# An antibody Fv against a putative bacteriophage protein from Buttiauxella gaviniae

The starting design is an antibody Fv whose heavy chain (HC) and light chain (LC) both rest against the target, a putative bacteriophage protein from Buttiauxella gaviniae.

Target sequence: MKFTMRKKRDWKAWFEVGVFKRVVVLRNHEINRWQIMGLCATGAPVFIEAARGKCQIRAWTDFNQLALFLEAIGVQRYEVHNKATVSA

Starting design: VH: EVQLQQPGPVLVKPGASVRMSCKASGYTFTLYDMNWVKQSHGKSLEWIGIIAPVVEDTKYNQKFKGKATLTVDTSSSTAYMELNSLTSEDSAVYYCTRKNFYGSNGKITEYWGQGTSVTVSS VL: DVVLTQTPLSLPVNIGDQASISCKSTKSLHVYAGITFFDWYLQKPGQSPQLLIYLVSKRYSGVPDRFSGSGSGTDFTLKISRVEAEDLGVYYCFQSDDDFTFGSGTKLEIK

Predicted complex (target, then binder):
Amino acid sequence: MKFTMRKKRDWKAWFEVGVFKRVVVLRNHEINRWQIMGLCATGAPVFIEAARGKCQIRAWTDFNQLALFLEAIGVQRYEVHNKATVSA
Amino acid sequence: EVQLQQPGPVLVKPGASVRMSCKASGYTFTLYDMNWVKQSHGKSLEWIGIIAPVVEDTKYNQKFKGKATLTVDTSSSTAYMELNSLTSEDSAVYYCTRKNFYGSNGKITEYWGQGTSVTVSS
Amino acid sequence: DVVLTQTPLSLPVNIGDQASISCKSTKSLHVYAGITFFDWYLQKPGQSPQLLIYLVSKRYSGVPDRFSGSGSGTDFTLKISRVEAEDLGVYYCFQSDDDFTFGSGTKLEIK
Repeated sequence: MKFTMRKKRDWKAWFEVGVFKRVVVLRNHEINRWQIMGLCATGAPVFIEAARGKCQIRAWTDFNQLALFLEAIGVQRYEVHNKATVSA
Repeated sequence: EVQLQQPGPVLVKPGASVRMSCKASGYTFTLYDMNWVKQSHGKSLEWIGIIAPVVEDTKYNQKFKGKATLTVDTSSSTAYMELNSLTSEDSAVYYCTRKNFYGSNGKITEYWGQGTSVTVSS
Repeated sequence: DVVLTQTPLSLPVNIGDQASISCKSTKSLHVYAGITFFDWYLQKPGQSPQLLIYLVSKRYSGVPDRFSGSGSGTDFTLKISRVEAEDLGVYYCFQSDDDFTFGSGTKLEIK
């Protein structure tokens, strides 16, 4: 699966202008963590890049922390999938 | 102010290809998707496809796969659609439209070009 | 492909009448976090289409409150409480759930 990731600042800016059709929180079972994805109208996923480490998708162990993160950047609605089947 | 500029009417022969432009201004071109819509004379609107410059991705209506090709030139803030193997059924007005989803305040904004009339005639 | 069928195809009205337009989908549209991607457009004579209602029931900027949208699943309705001359034109429903399709269109005209 090809995907894009962006630092928090850029991801937030894209969200604010309406690039993402849906915001999806998915459980990554390989690492047992949650990840945030903006879903473009084409079906392309955009992840949030970790602040530390190069080219790593930011992931959360604590769902409440993830929820607070989304609230802080202004995301009011999102879906939660334990194993996502993504469609545009 | 946001503007989407499309060229005026074009006349083309059956079997040829046509490439039409949609020049955008008044916003950051790469941050928004561009949609294309067909309207045959006296008929409904048909969505052709969408191109997302931010992720370099496209999605097509199944009916138009192989018929239409969407591209962008980010240096000139221009979206393009090429139609191949033209027939009289391709005669229509073609619109470009910038649509967005979500956004700050939960509001959306939408802009349409004036349309390009394509006539396929022998 | 999801097909949207509008009824009626032509709706003659007098100024001041209430108007109602139906749009039926061949597949039930999903609800994503409380959102259904279903819109209404108005195309006035000689103009490009313009967004009227988005996400089933939200009025686009500048759209008067005499326009209202409702529905879910396969059945959606646009209502105009008091038709004015500026409301005349062709109305299209649009869904952007999985694929993206427009409805067949409903012409609102004076009669």

Numbering runs sequentially along each chain and follows no antibody scheme. Binder residues carry HC or LC, and unprefixed residues belong to the target.

CDR-H3 lies along the target's Phe15 to Arg22, where a helix passes through a loop into a strand. CDR-H2 covers Trp14 and a patch formed by Cys40, Thr42 and Ala44, while CDR-H1 reaches Val17. The light chain meets Lys21, Arg22 and the stretch from Arg77 to Glu79.

All structures and binding effects here are computed, and only experiments could confirm them. Each candidate makes one or more swaps in the incumbent, the best design so far, and is judged against it.

## CDR-L1 and the heavy-chain loops

The first candidate pairs HC Ile50Arg with LC Tyr32Phe and comes out far behind in the prediction. HC Ile50 only grazes Ala41 and Thr42, while LC Tyr32 lies against Arg22 and Glu79. The candidate has no reliable pose, so its new contacts are unknown. A long, charged arginine may be hard to house at the base of CDR-H2, but the lost tyrosine hydroxyl could also matter.

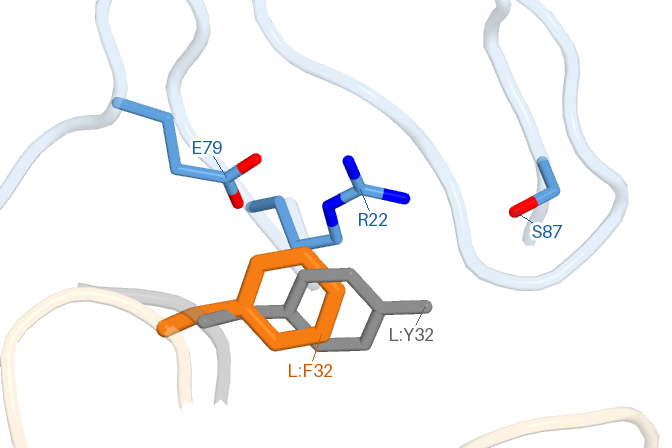
LC Tyr32Phe is overlaid on the incumbent's pose near Arg22 and Glu79, with the old side chain gray, the new one orange and target residues blue. These views use one predicted model apiece and draw its polar contacts as dashes; the discussion ignores those that don't recur across predictions.

Combining HC Tyr32Met, HC Lys59Tyr and LC Asp98Asn also leaves the design far behind. In the incumbent, HC Tyr32 leans on Val17, HC Lys59 rests on Thr42, and LC Asp98 brushes Ala88. The swaps remove charges of both signs and reshape the heavy-chain surface, but with no dependable model of the complex, the cause stays open.

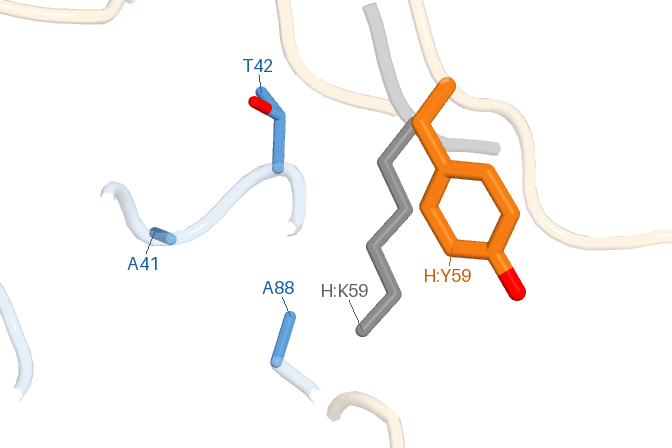
HC Lys59Tyr is placed on the incumbent's pose beside Ala41, Thr42 and Ala88.

With HC Asp33Met, HC Asn100Trp and LC Tyr32Phe, the next candidate falls far behind in the prediction. HC Asp33 hardly reaches Ala41, whereas HC Asn100 hydrogen-bonds to the Val17 backbone and sits against Gly18. Asparagine's compact amide suits exposed backbone at the end of a helix, and tryptophan may be too large there. That is only an inference, since the pose is uncertain and the light-chain ring facing Arg22 and Glu79 changes too.

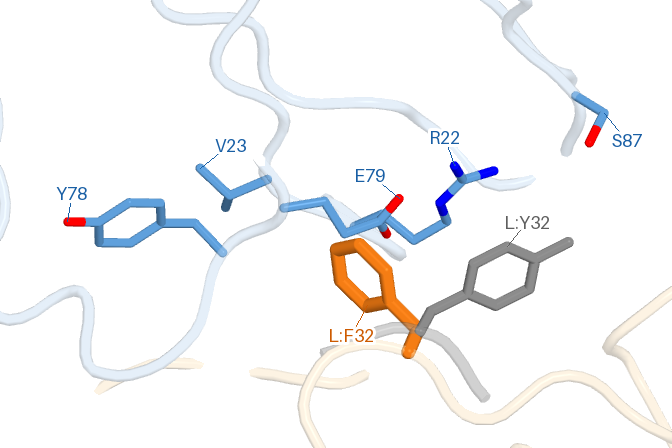
LC Tyr32Phe is superimposed on the incumbent's pose among Arg22, Val23, Tyr78 and Glu79.

## CDR-H3 and the stretch from Phe15 to Arg22

HC Phe101Gln, made alone, comes out ahead in the prediction. The phenylalanine contacts Lys21 and Ala41, and its backbone hydrogen-bonds to that of Gly18. Glutamine keeps all of this and also settles against Val19 and Phe20, although HC Tyr32 lets go of Val17 and HC Tyr102 leaves Phe15. A slimmer, flexible side chain may follow this target loop more easily. The candidate becomes the incumbent.

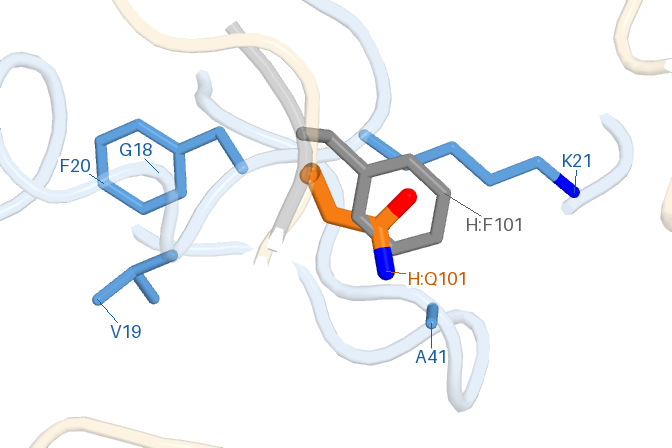
HC Phe101Gln is shown with Gly18, Val19, Phe20, Lys21 and Ala41.

HC Gln101Tyr together with HC Ser104Thr lands far behind the new incumbent. The first swap replaces the glutamine lying along Gly18 to Lys21, and the second adds a methyl branch to a serine that now touches Phe15. Either could crowd CDR-H3, but no trustworthy pose is available to test that idea.

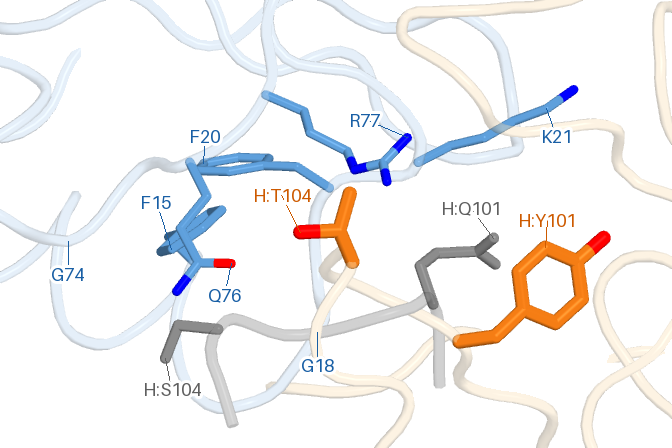
HC Gln101Tyr and HC Ser104Thr are laid over the incumbent's pose near Phe15, Gly18, Phe20 and Lys21.

A candidate carrying HC Tyr102Gln, HC Gly103Leu and LC Phe37Trp comes out ahead. HC Tyr102 only skims Phe20, whereas its replacement rests on Val17. HC Gly103 scarcely meets Phe15, but leucine fits against Phe15, Lys21 and Arg22. At LC position 37, tryptophan keeps the phenylalanine's contact with Lys21 and gives up Arg22.

Leucine plausibly suits this spot because an aromatic ring and the hydrocarbon stems of lysine and arginine offer a greasy surface, though no swap can be credited separately. Nearby, HC Val54 gains Val19, and HC Asn100 trades its packing against Gly18 for a hydrogen bond to that residue's backbone. HC Gln101 loses its own Gly18 bond and its close fit to Phe20. All three swaps are carried forward.

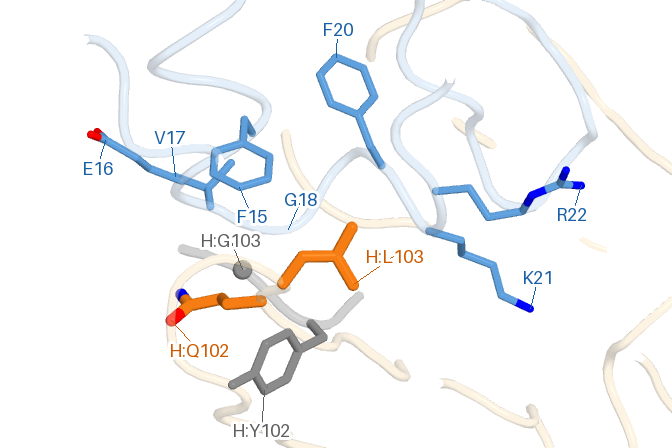
HC Gly103Leu and HC Tyr102Gln appear with target residues including Phe15, Val17, Lys21 and Arg22.

HC Asn100Pro with LC Trp37Tyr ends up far behind in the prediction. HC Asn100 now hydrogen-bonds to the backbone of Val17 and Gly18, and LC Trp37 covers Lys21. Proline cannot donate such bonds and restricts the loop's shape, while tyrosine offers a smaller ring. Both are plausible costs, but the candidate cannot be placed with confidence.

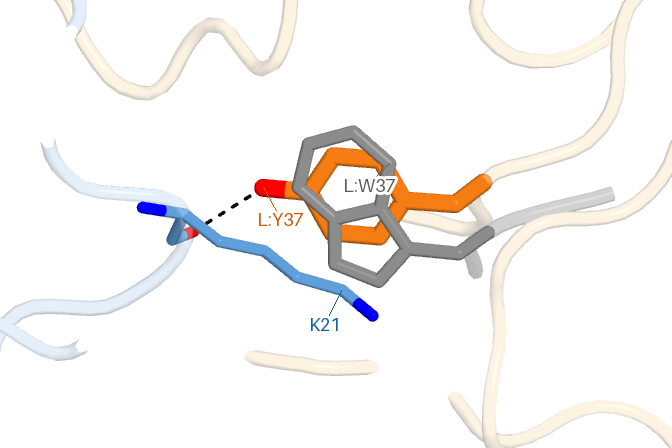
LC Trp37Tyr is shown beside Lys21.

## The flanks of CDR-H3

Swapping in HC Tyr32Glu and LC Ser96Gly puts the candidate far behind. HC Tyr32 is by now marginal at Val17, and glutamate finds no lasting partner. LC Ser96 hydrogen-bonds to Lys21 through both backbone and side chain, whereas glycine hardly touches it. New hydrogen bonds form from HC Glu56 to Lys2 and from LC Tyr32 to Val23, but HC Leu31 leaves Val17, LC Ala33 leaves Tyr78, and HC Asn100 loses its Gly18 bond. Releasing Lys21 is a likely contributor, though it is not tested alone.

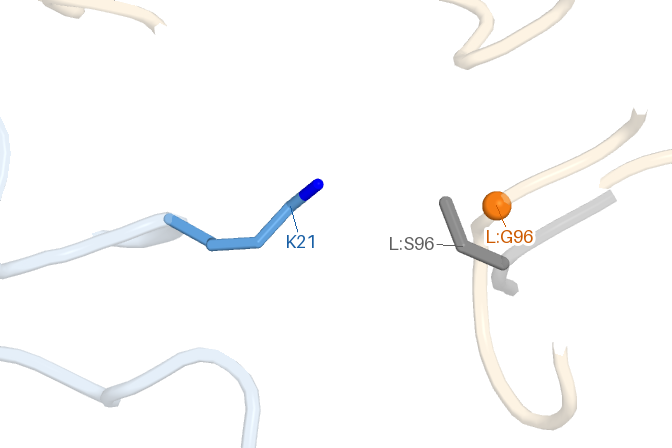
LC Ser96Gly is drawn next to Lys21.

The pairing of HC Lys59Arg and LC Tyr32Phe comes out far behind as well. Arginine stays on Thr42 and adds a hydrogen bond to the Ala41 backbone. Phenylalanine keeps Arg22 and Glu79 and picks up Tyr78, which LC Ala33 loses, and the HC Glu56 backbone bonds to Lys2. These contacts do not explain so large a drop. LC Tyr32Phe recurs among trailing candidates, but always in company, so its own effect is unknown.

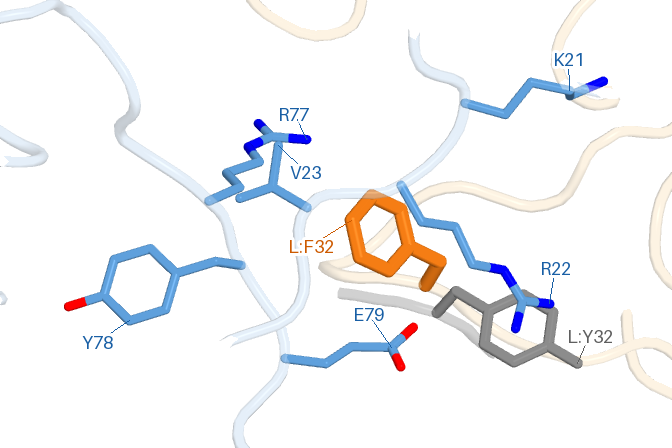
LC Tyr32Phe is shown among Lys21, Arg22, Tyr78 and Glu79.

HC Tyr32Phe plus HC Gln101Asp finishes far behind in the prediction. Phenylalanine sits more closely on Val17 than the tyrosine does. Where glutamine merely brushes Gly18 and Phe20, aspartate restores the backbone bond to Gly18 and contacts Lys21. HC Ser104 engages Glu16 and LC Ile35 reaches Arg77, but HC Asn100 loses its Gly18 bond. One possible cost is shielding a carboxylate from water with no salt bridge to repay it.

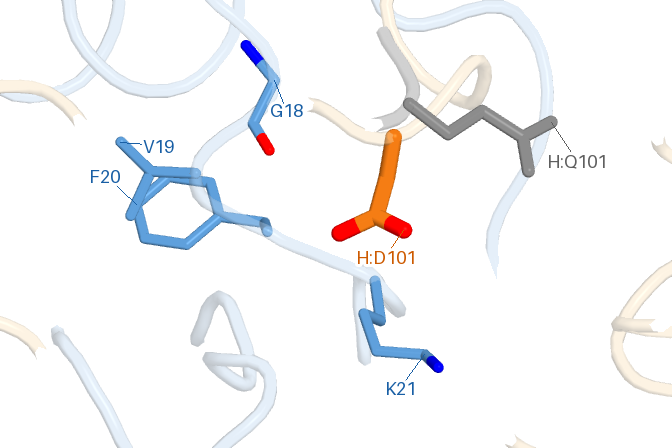
HC Gln101Asp is shown along Gly18, Val19, Phe20 and Lys21.

## CDR-H2 and the surface around Trp14 and Thr42

On its own, HC Val55Phe comes out far behind. Valine nestles against Trp14 and Cys40, and phenylalanine keeps both while extending to Thr4 and Val46. HC Ser104 gains a hydrogen bond to the Glu16 backbone, but HC Val54 comes off Val19 and HC Asp57 comes off Ala44. The larger ring may wedge its neighbors away from the target, gaining contacts for itself at the loop's expense.

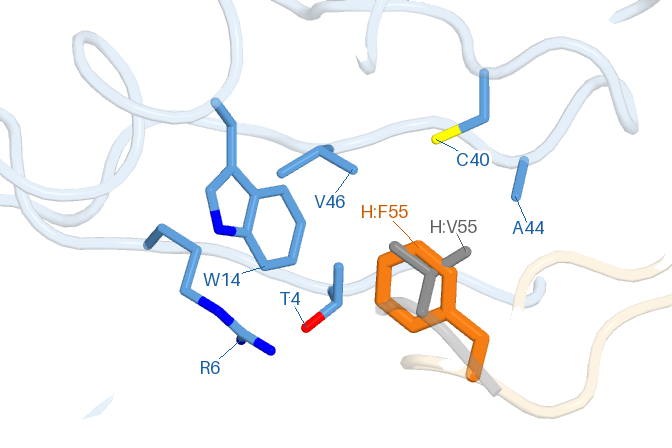
HC Val55Phe is shown with Thr4, Trp14, Cys40, Ala44 and Val46.

Another candidate brings together HC Asp57Tyr, LC Tyr32Lys and LC Ser96Tyr, and the prediction places it far behind. HC Asp57 hydrogen-bonds to Thr42 and lies against Ala44, LC Tyr32 covers Arg22 and Glu79, and LC Ser96 holds Lys21. Bulky rings thus replace small hydrogen-bonding residues, and a positive charge arrives near Arg22. Any of these could hurt, and no reliable pose separates them.

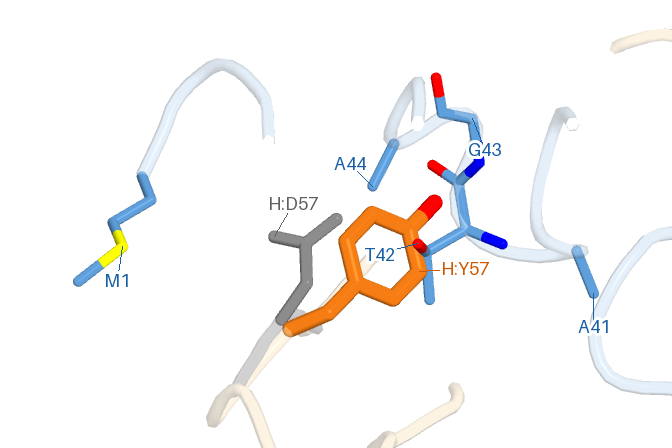
HC Asp57Tyr is overlaid on the incumbent's pose near Ala41, Thr42, Gly43 and Ala44.

HC Val54Ile together with HC Gln101Tyr comes out ahead in the prediction. Isoleucine contacts Trp14 and Val19 just as valine does, and tyrosine, like glutamine, only skims Gly18 and Phe20. HC Ser104 gains a hydrogen bond to the Glu16 backbone, while HC Leu31 slips off Val17. Isoleucine's extra carbon may fill the hydrophobic patch better, but the contacts do not settle which swap helps. HC Gln101Tyr also belongs to an earlier candidate that falls far behind, which suggests that its partner swap or the surrounding loop matters. Both swaps join the incumbent.

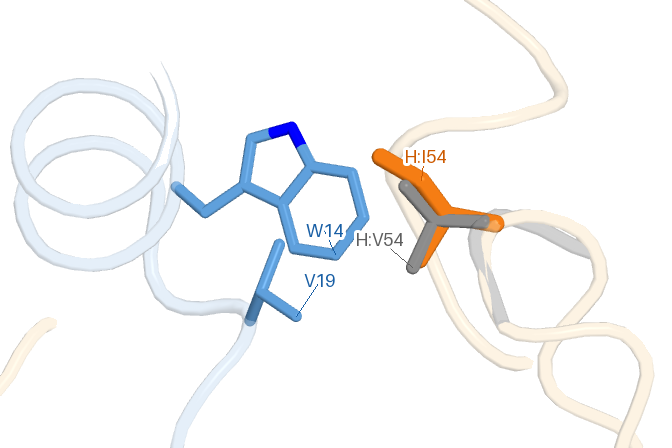
HC Val54Ile is shown against Trp14 and Val19.

## The rim at Val17

HC Leu31Met comes out about level with the incumbent. Leucine only grazes Val19, whereas methionine reaches Val17, and HC Tyr32 returns to Val17 too. These additions bring no clear predicted benefit, and the swap is not kept.

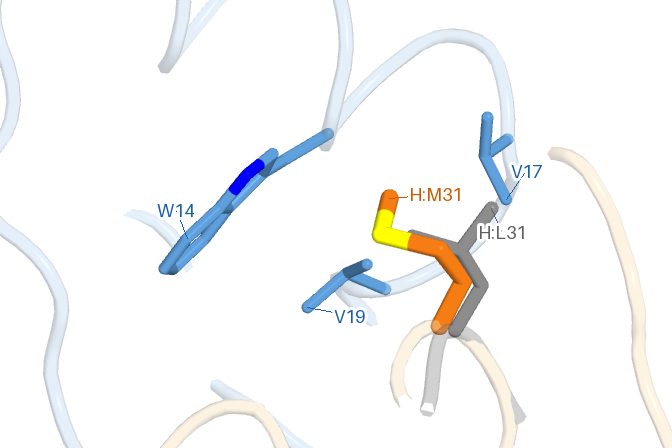
HC Leu31Met is shown near Trp14, Val17 and Val19.

HC Leu31Ile likewise roughly ties in the prediction. The branched side chain rests on Val17 in place of leucine's faint touch on Val19. This position seems to accept similarly sized hydrophobic residues without much preference, and the incumbent stands.

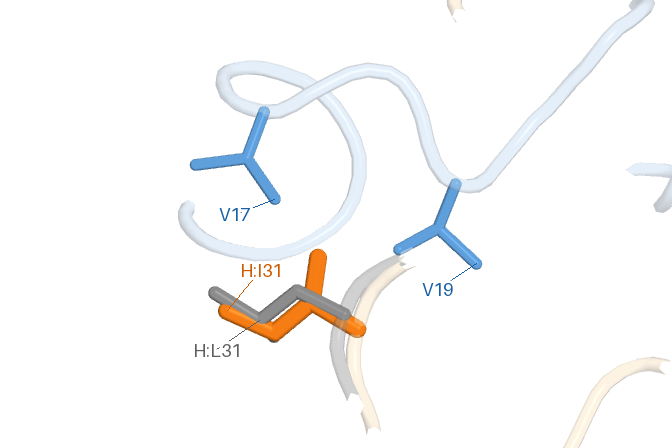
HC Leu31Ile is drawn with Val17 and Val19.

The combination of HC Thr58Asn, HC Asn100Tyr and LC Asp97Ala falls far behind. HC position 58 remains marginal at Thr42, and LC Ala97 gives up the aspartate's slight contact with Lys21. HC Tyr100 lies against Val17 and Gly18 and keeps the hydrogen bond to Val17, but not the one to Gly18. HC Gln102 also leaves Val17, and LC Ala33 loses its packing against Arg77. The ring may displace its neighbor, and removing a negative charge near Lys21 may add to the cost.

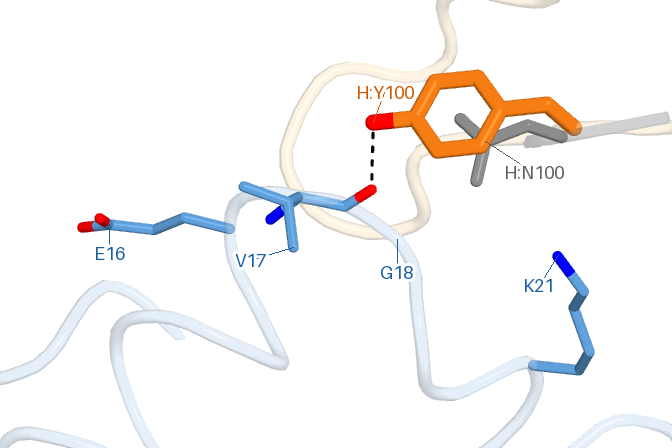
HC Asn100Tyr is shown with Glu16, Val17, Gly18 and Lys21.

## The interface as a whole

The best design is the incumbent formed by adding HC Val54Ile and HC Gln101Tyr. Relative to the start, it carries HC Val54Ile, HC Phe101Tyr, HC Tyr102Gln, HC Gly103Leu and LC Phe37Trp. It comes out far ahead of the starting design in the prediction, and its interface is modelled with confidence.

Final design: VH: EVQLQQPGPVLVKPGASVRMSCKASGYTFTLYDMNWVKQSHGKSLEWIGIIAPIVEDTKYNQKFKGKATLTVDTSSSTAYMELNSLTSEDSAVYYCTRKNYQLSNGKITEYWGQGTSVTVSS VL: DVVLTQTPLSLPVNIGDQASISCKSTKSLHVYAGITWFDWYLQKPGQSPQLLIYLVSKRYSGVPDRFSGSGSGTDFTLKISRVEAEDLGVYYCFQSDDDFTFGSGTKLEIK

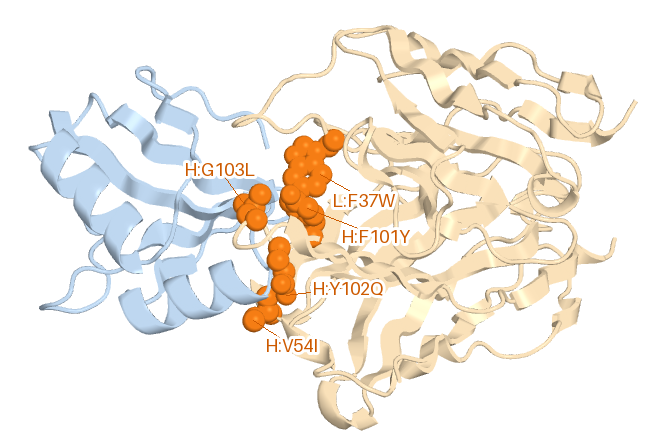
The whole final complex is shown with the target pale blue, the binder pale orange and the side chains that differ from the start as orange spheres.

In CDR-H3, the predictions favor compact polar residues facing the target's backbone: HC Asn100 at Val17 and Gly18, and HC Ser104 at Glu16. Between them, HC Gln102 rests on Val17 and hydrophobic HC Leu103 covers Phe15, Lys21 and Arg22. HC position 101 takes uncharged glutamine or tyrosine, depending on context.

In CDR-H2, they favor modest aliphatic side chains, HC Ile54 and HC Val55, around Trp14. Polar partners follow, with HC Glu56 forming a salt bridge to Lys2, and HC Asp57 and HC Lys59 meeting Thr42. On the light chain, aromatic LC Trp37 and small LC Ser96 hold Lys21, LC Tyr32 spans Arg22 and Glu79, and LC Ala33 fits against Arg77 and Tyr78.

The clearest thing to avoid is a large ring at HC position 55. With less certainty, because the swaps come in groups, the predictions also disfavor replacing HC Asn100, LC Tyr32 or LC Ser96, or putting an acid at HC position 101. Added contacts alone do not improve predicted binding, so the favored side chain is one that fits its own patch while letting its neighbors fit theirs.